Single-residue replacements in a minibinder for a phage helix-turn-helix protein

Target, a helix-turn-helix DNA binding domain protein from unclassified Caudoviricetes: MSKPRMFTGRILRAAMALTNVTQKELAHAGSISVSSVKIMCSHANSDMLFGKRGGQSHTDMLDFLESLGVVVGADRVIYTKGNPPRFDNVDYMSLADQIVDQYALGNKADAAHLMSGLSAEGSATVTTYLCERMKPHDVRRLFTIVSFL

Starting design, an 82-residue minibinder: SVDEVIELIKELKKEYKKLKDKKAKKRFKKLIFMAEAMLAYYMKKKSKNDDDDDDDEEFLKELEEAVREILAKLREIVAASQ

Predicted structure:
């Protein structure tokens, strides 16, 4: 019989930020209300220790976050080795550098595929970084390849 | 010119509204945002470096060609869906 995993609201918010998970998605994963997730994430409850009586719902929530590359502990959030975070809002410059590296190696389709998971806004941000790092002709080539995907 | 790129992006958005396929809409929304980012980058760079026009002209030319290619492909997809 495994013990429930404990967490604070501060730790849950950090895990959600690292994975870019919404309160609605997390509520769905735990089969609980969005209001319950809001309470756990609220500033007023940031130091309150949850999970003691949360049972399967809290386990399901934490398992969902773990599937996205984080492990929630009582006092920290830990990346699992080899599970990178989602790219939205966190790693755009690093992603742009990876795109440039793949393009320079001649792997133009792979460079364009690195953009496949981005939102429209993320794609705009990455494009700004690409303009700083690539000749305009090469940026146009990437637009063309993306238009086929 | 900048005015031509702006007009092409307007036409691109107009054709985009005709799309019904969810995957195509997501793809071309992304391309529109990328084109607007490239234009915004050009305008910001030009306001800082007014005396370096060769590279700026090539940049704007490549942006215009990219938008024309995207628009042509979008028009083909829209026409095929009707």
């Amino acid at each position: 019989m495994s013990k429930p995993r404990m967490f604070t609201g501060r730790i849950l918010r950090a895990a959600m930020a690292l994975t870019n998970v919404t309160q609605k998605e997390l509520a769905h994963a735990g089969s609980i209300s969005v209001s319950s997730v809001k309470i756990m994430c609220s500033h007023a409850n940031s130091d309150m220790l949850f999970g003691k009586r949360g049972g399967q719902s809290h386990t399901d929530m934490l398992d969902f976050l773990e599937s996205l590359g984080v492990v929630v502990g009582a006092d920290r959030v830990i990346y699992t080795k080899g599970n990178p975070p989602r790219f939205d809002n966190v790693d755009y410059m690093s992603l742009a550098d990876q795109i440039v590296d793949q393009y320079a190696l001649g792997n133009k389709a792979d460079a364009a595929h690195l953009m496949s998971g981005l939102s429209a806004e993320g794609s705009a941000t990455v494009t700004t970084y690409l303009c700083e790092r690539m000749k305009p002709h090469d940026v146009r080539r990437l637009f063309t390849i993306v238009s086929f995907l | 010119s900048v005015d031509e790129v702006i007009e092409l992006i307007k036409e691109l958005k107009k054709e985009y509204k005709k799309l019904k396929d969810k995957k195509a809409k997501k793809r071309f929304k992304k391309l529109i945002f990328m084109a607007e980012a490239m234009l915004a980058y050009y305008m910001k760079k030009k306001s800082k470096n007014d005396d370096d026009d060769d590279d700026d002209e090539e940049f704007l030319k490549e942006l215009e060609e990219a938008v024309r290619e995207i628009l042509a492909k979008l028009r083909e997809i829209v026409a095929a869906s009707q």

The site is the target's largely helical C-terminal stretch, Met115 to Leu149. The binder's second helix runs along it from Arg27 to Tyr41, placing Leu31, Met34 and Met38 against target Phe143. Its third helix meets the target between Pro136 and Phe148. All structures and outcomes here are computed predictions, with no affinity measurements behind them. Each candidate carries one binder replacement and is compared with the incumbent, the best design so far, initially the starting design.

The first candidate, Arg27→Tyr, is predicted to underperform the incumbent. Arginine hydrogen-bonds to the backbone of target Ser147 and Leu149 and packs against both. Tyrosine bonds to the backbone from Val146 to Phe148 but gives up Leu149, while binder Leu31 loses target Phe143 and Val146. A flexible, positive side chain may suit the end of the target chain better than a rigid ring.

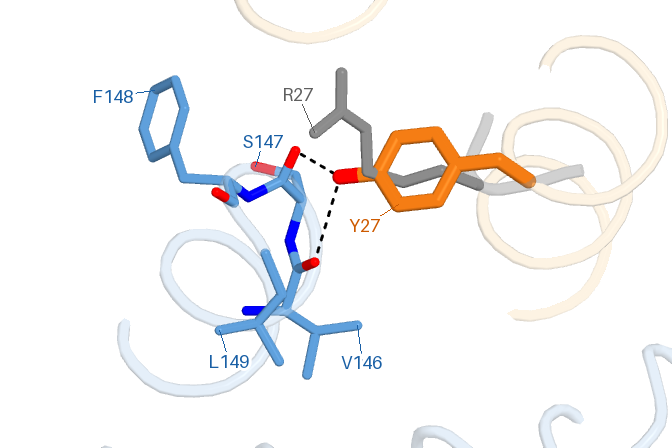
Arg27→Tyr beside target Val146 to Leu149, with the old side chain gray, the new one orange and target residues blue. Here and below, any dashes link polar atoms that lie close in one sampled model; the text goes by what most predictions agree on, which may be fewer bonds.

Taken on its own, Ala37→Gln appears to disfavor predicted binding. Glutamine keeps alanine's packing against target Ala124 and Thr127 and adds a hydrogen bond to Thr128, but binder Leu31 loses target Phe143. The longer side chain may hinder close seating of the second helix.

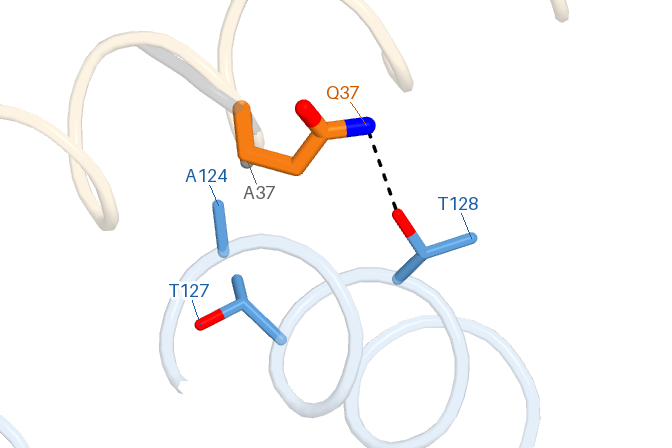
Ala37→Gln with target Ala124, Thr127 and Thr128.

For the Glu69→Arg variant, the modelled interface binds about as well as the incumbent's. A salt bridge to target Arg140 and a hydrogen bond to Thr144 give way to a positive charge near Arg140. Binder Glu62 keeps its own bridge to that arginine and now packs against it too, which may cushion the loss.

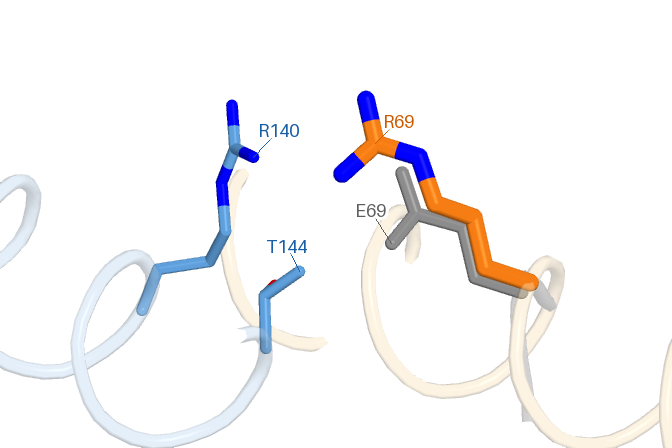
Glu69→Arg with target Arg140 and Thr144.

In silico, the Ile70→Lys variant's affinity declines relative to the incumbent. Lysine retains isoleucine's contact with target Phe143 and adds packing and a hydrogen bond at Ser147, while binder Arg27 and Leu31 lose some packing. Placing a charge beside the hydrophobic center plausibly costs more than the bond returns.

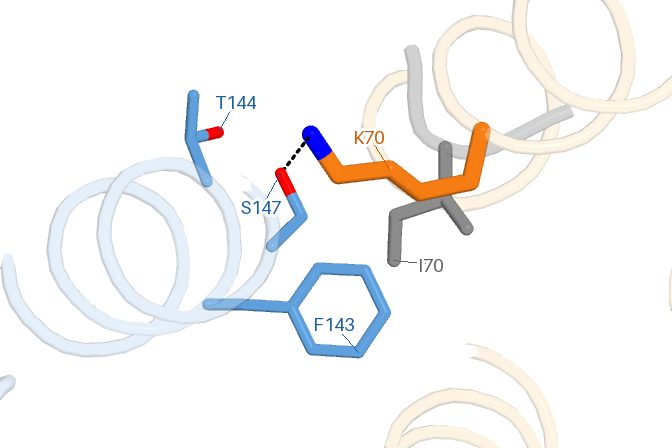
Ile70→Lys with target Phe143, Thr144 and Ser147.

With Tyr41→Phe, the modelled complex seems just as tightly bound. Either ring lies against target Cys131 and Glu132, and no other contact changes, so the hydroxyl appears dispensable.

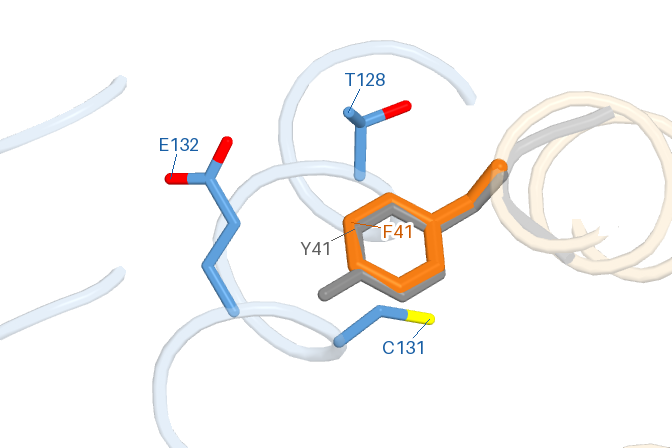
Tyr41→Phe with target Thr128, Cys131 and Glu132.

Lys73→Asn, in the third helix, is predicted to outperform the incumbent and is carried forward. Asparagine keeps lysine's contact with target Phe148 and also touches Arg10, outside the main site. Its flat, neutral amide may fit between these residues more comfortably, although binder Arg27 loses its hydrogen bond to target Leu149.

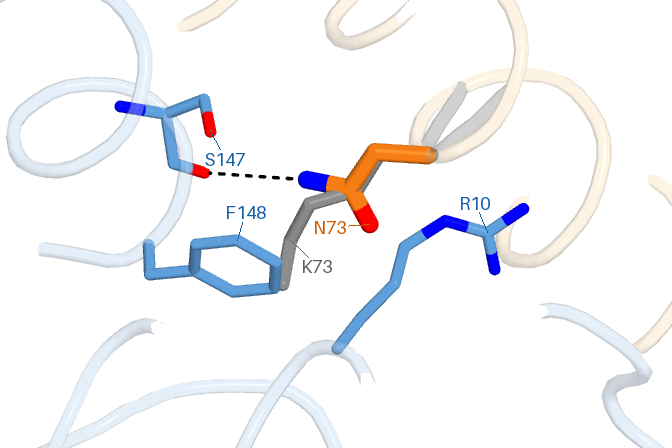
Lys73→Asn with target Arg10, Ser147 and Phe148.

By itself, Tyr41→Trp appears to weaken predicted binding. Tryptophan rests on target Cys131 and Glu132 as tyrosine does, so the contacts leave the decline unexplained. Since phenylalanine is tolerated, the larger ring system may simply fit less well.

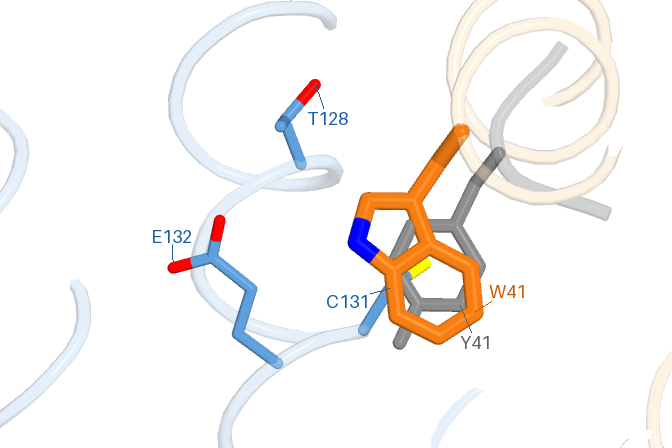
Tyr41→Trp with target Thr128, Cys131 and Glu132.

For Ala37→Met, the interface is expected to bind worse. Methionine reaches only alanine's partners, target Ala124 and Thr127, while binder Lys29 loses target Ala120 and binder Ala66 loses Phe143. A polar and a nonpolar extension both set the design back, suggesting that space here is limited.

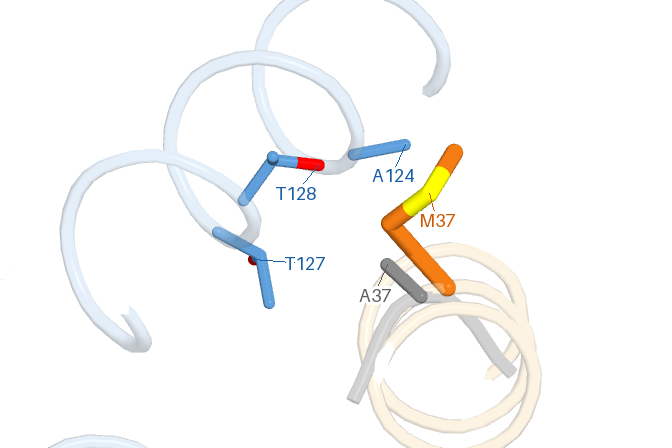
Ala37→Met with target Ala124, Thr127 and Thr128.

The computed affinity of Asn73→Asp falls far below the incumbent's. Asparagine packs against target Arg10 and Phe148, whereas aspartate loses the former and only grazes the latter. The two side chains are nearly the same shape, which points to the negative charge, a poor partner for the face of an aromatic ring, though contacts also shift along the second helix.

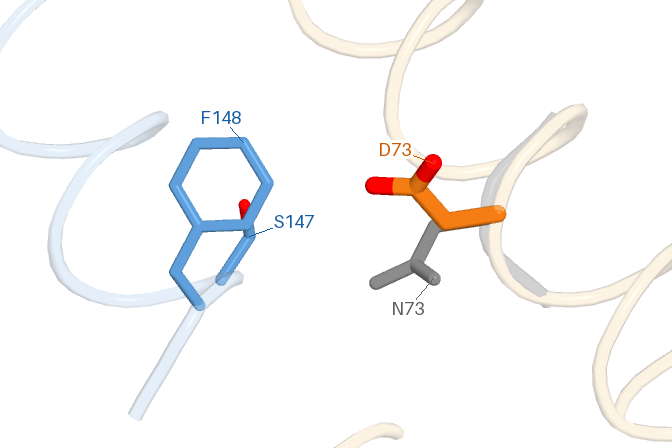
Asn73→Asp with target Ser147 and Phe148.

With Glu76→Pro, the predicted complex seems about as tight as before. In the incumbent, this binder glutamate packs against target Ser46 and hydrogen-bonds to its backbone. Proline makes no lasting contact, and binder Asn73 loses target Arg10. These outlying contacts seem to contribute little, even though proline also tends to disturb helices.

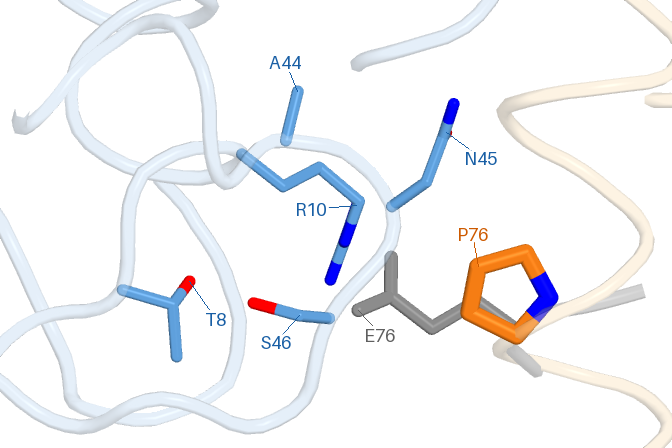
Glu76→Pro with target Thr8, Arg10, Ala44, Asn45 and Ser46.

Ala66→Lys is predicted to rank below the incumbent. Alanine sits against target Arg140 and Phe143; lysine keeps Phe143 but trades Arg140 for Thr144, and binder Met38 loses target Cys131. Added bulk and a positive charge near Arg140 could each be responsible.

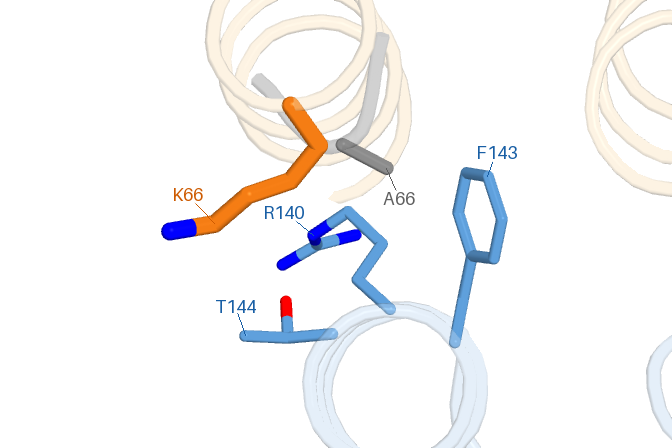
Ala66→Lys with target Arg140, Phe143 and Thr144.

On its own, Lys30→Ile appears neutral for predicted binding. Lysine's hydrogen bonds to the backbone of target Ser116 and Leu118 are replaced by packing against Ser116. That packing and a new salt bridge from binder Glu65 to target Arg140 may compensate, or the original bonds may be worth little.

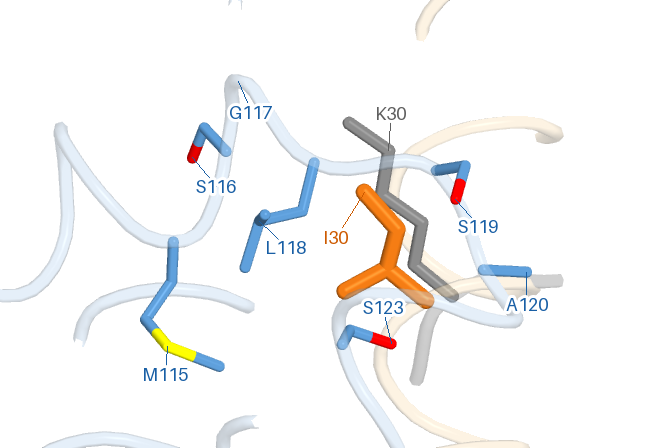
Lys30→Ile with target Met115 to Ala120 and Ser123.

For the Leu31→Arg variant, the modelled interface binds worse. Leucine packs against target Phe143, Val146 and Ser147. Arginine keeps the last two and hydrogen-bonds to the Val146 backbone, but loses Phe143. As at binder position 70, a new polar bond seems poor compensation for removing a hydrophobic side chain from this patch.

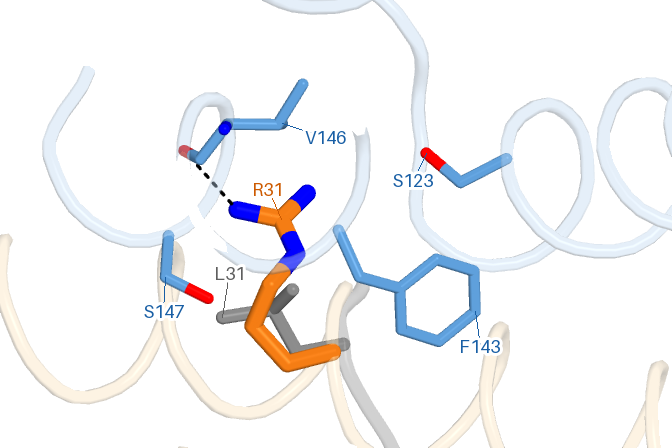
Leu31→Arg with target Ser123, Phe143, Val146 and Ser147.

Arg27→Tyr, now on the Asn73 background, lowers computed affinity sharply. Arginine packs against target Ser147 and Leu149 and bonds to the Ser147 backbone, while tyrosine retains only the Leu149 contact. Unlike the earlier Tyr27 candidate, this one forms no substitute backbone bonds, which may explain the steeper fall.

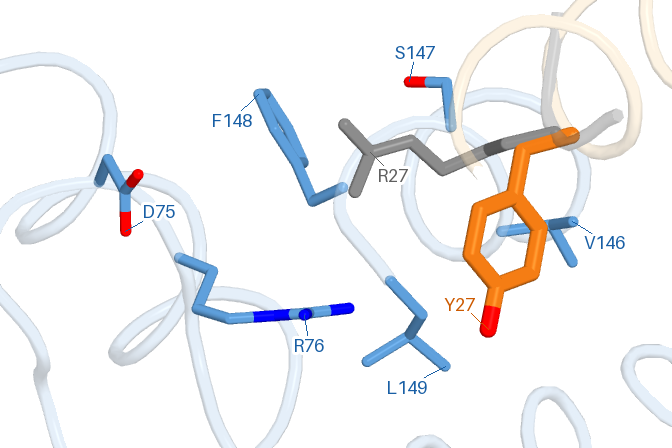
Arg27→Tyr with target Asp75, Arg76 and Val146 to Leu149.

With Asn73→Arg, the modelled complex seems more tightly bound, and this candidate becomes the incumbent. Arginine gives up target Arg10 but packs against both Ser147 and Phe148, and binder Met38 gains target Pro136. Like asparagine, it ends in a flat, hydrogen-bond-donating group that could lie against Phe148, a feature lysine and aspartate lack. Its greater reach may account for the further gain.

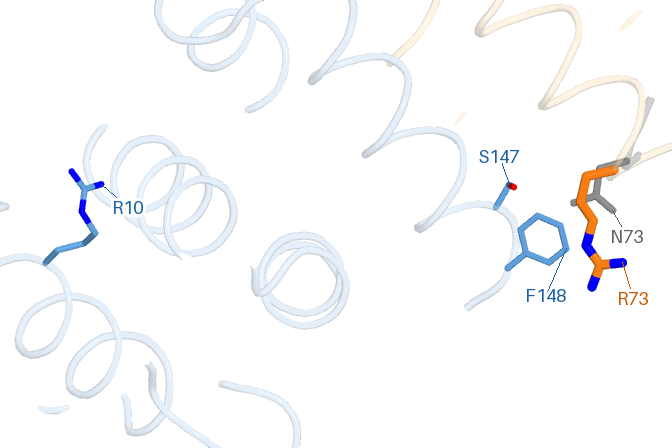
Asn73→Arg with target Arg10, Ser147 and Phe148.

Lys26→Arg, in the second helix, is predicted to match the incumbent. Neither side chain makes a sustained contact with the target, and the charge is preserved. A hydrogen bond appears between binder Glu62 and target His137 without evident benefit.

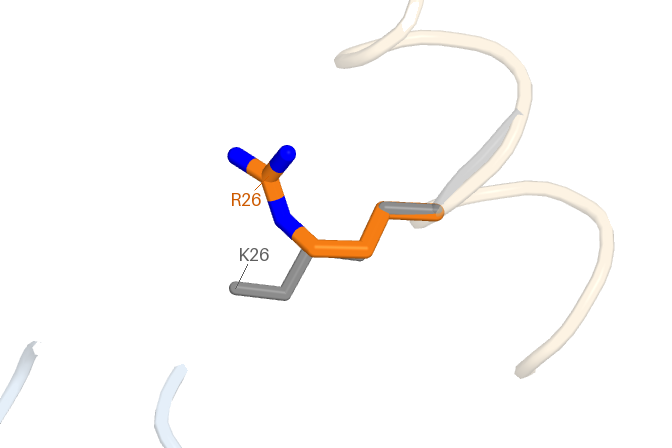
Lys26→Arg, with no target residue close enough to be drawn.

Taken alone, Glu65→Leu appears to leave predicted binding about the same. Glutamate only brushes target Arg140, whereas leucine packs against it. Binder Glu62 and Glu69 already pair with that arginine, so one more contact may add little.

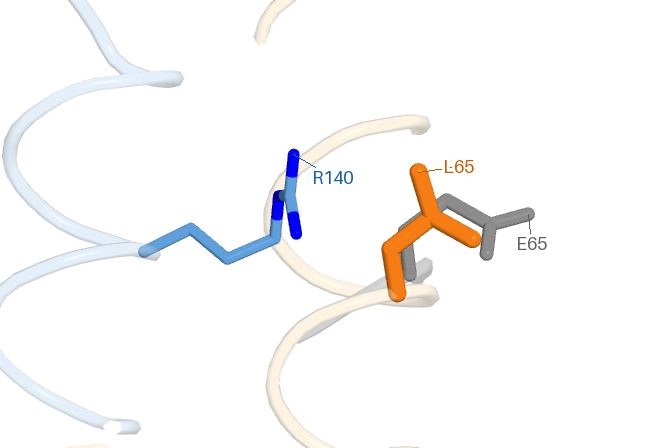
Glu65→Leu with target Arg140.

For Phe28→Tyr, the interface is expected to bind less well. Phenylalanine packs against target Ser147 in the incumbent, but tyrosine scarcely reaches it, and binder Met38 loses target Pro136. The added hydroxyl may displace the ring or be poorly accommodated beside it.

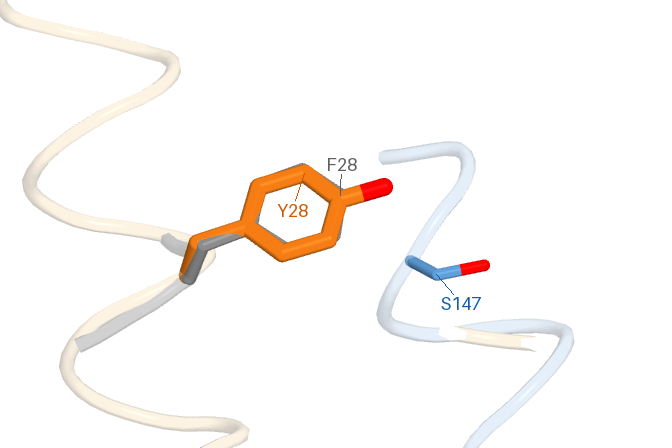
Phe28→Tyr with target Ser147.

In silico, the Leu31→Ala variant's affinity drops far below the incumbent's. Alanine still touches target Phe143 but cannot reach Val146 or Ser147. Binder Arg27, Phe28 and Met38 also lose contact with target Leu149, Ser147 and Cys131, respectively. Together with the arginine variant, this suggests that the position needs both bulk and hydrophobicity, and that leucine helps seat its neighbors.

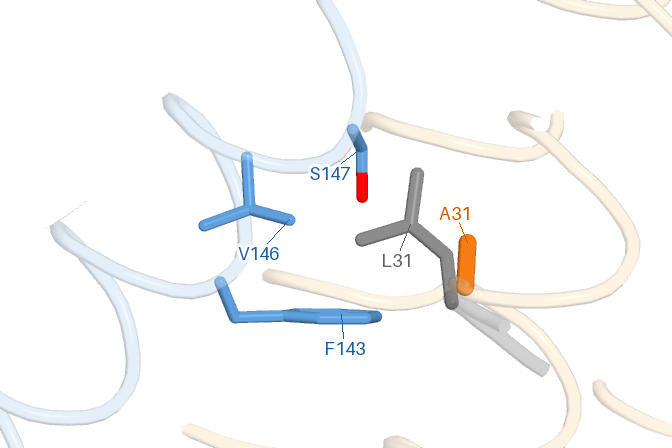
Leu31→Ala with target Phe143, Val146 and Ser147.

The best design overall differs from the start only by Lys73→Arg, reached by way of asparagine. It is predicted to bind far better than the starting design, and its interface is modelled with confidence.

Final design: SVDEVIELIKELKKEYKKLKDKKAKKRFKKLIFMAEAMLAYYMKKKSKNDDDDDDDEEFLKELEEAVREILARLREIVAASQ

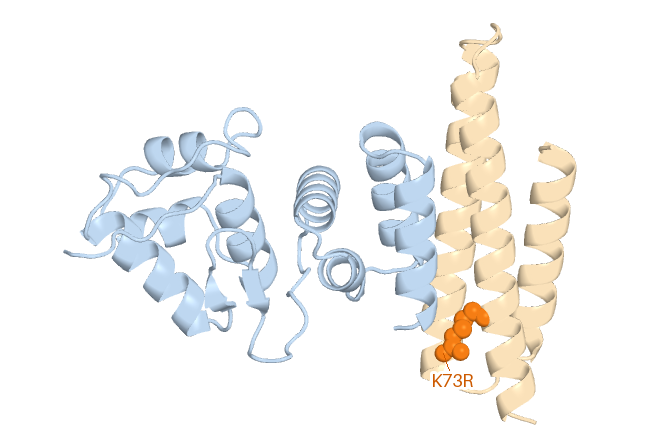
The final complex, with the target pale blue, the binder pale orange and the one changed side chain, Arg73, as orange spheres.

Against this target, the predictions favor a hydrophobic center around target Phe143, supplied by binder Leu31, Met34, Met38 and Ile70, although the two methionines are untested. At the target's C-terminal end, Ser147 to Leu149, they favor arginine at binder positions 27 and 73 and phenylalanine at 28. Alanine is preferred to the longer side chains tried at binder positions 37 and 66, and either tyrosine or phenylalanine serves at 41, over target Cys131 and Glu132. Binder positions 26, 30, 65, 69 and 76 each tolerate the one replacement tried, even where hydrogen bonds or a salt bridge are lost.

The predictions weigh most heavily against shrinking binder Leu31, placing aspartate at 73 or placing tyrosine at 27. They also disfavor positive charge at 31, 66 and 70, added bulk at 37, tyrosine at 28 and tryptophan at 41. An extra hydrogen bond is not expected to help when it comes at the expense of packing around target Phe143.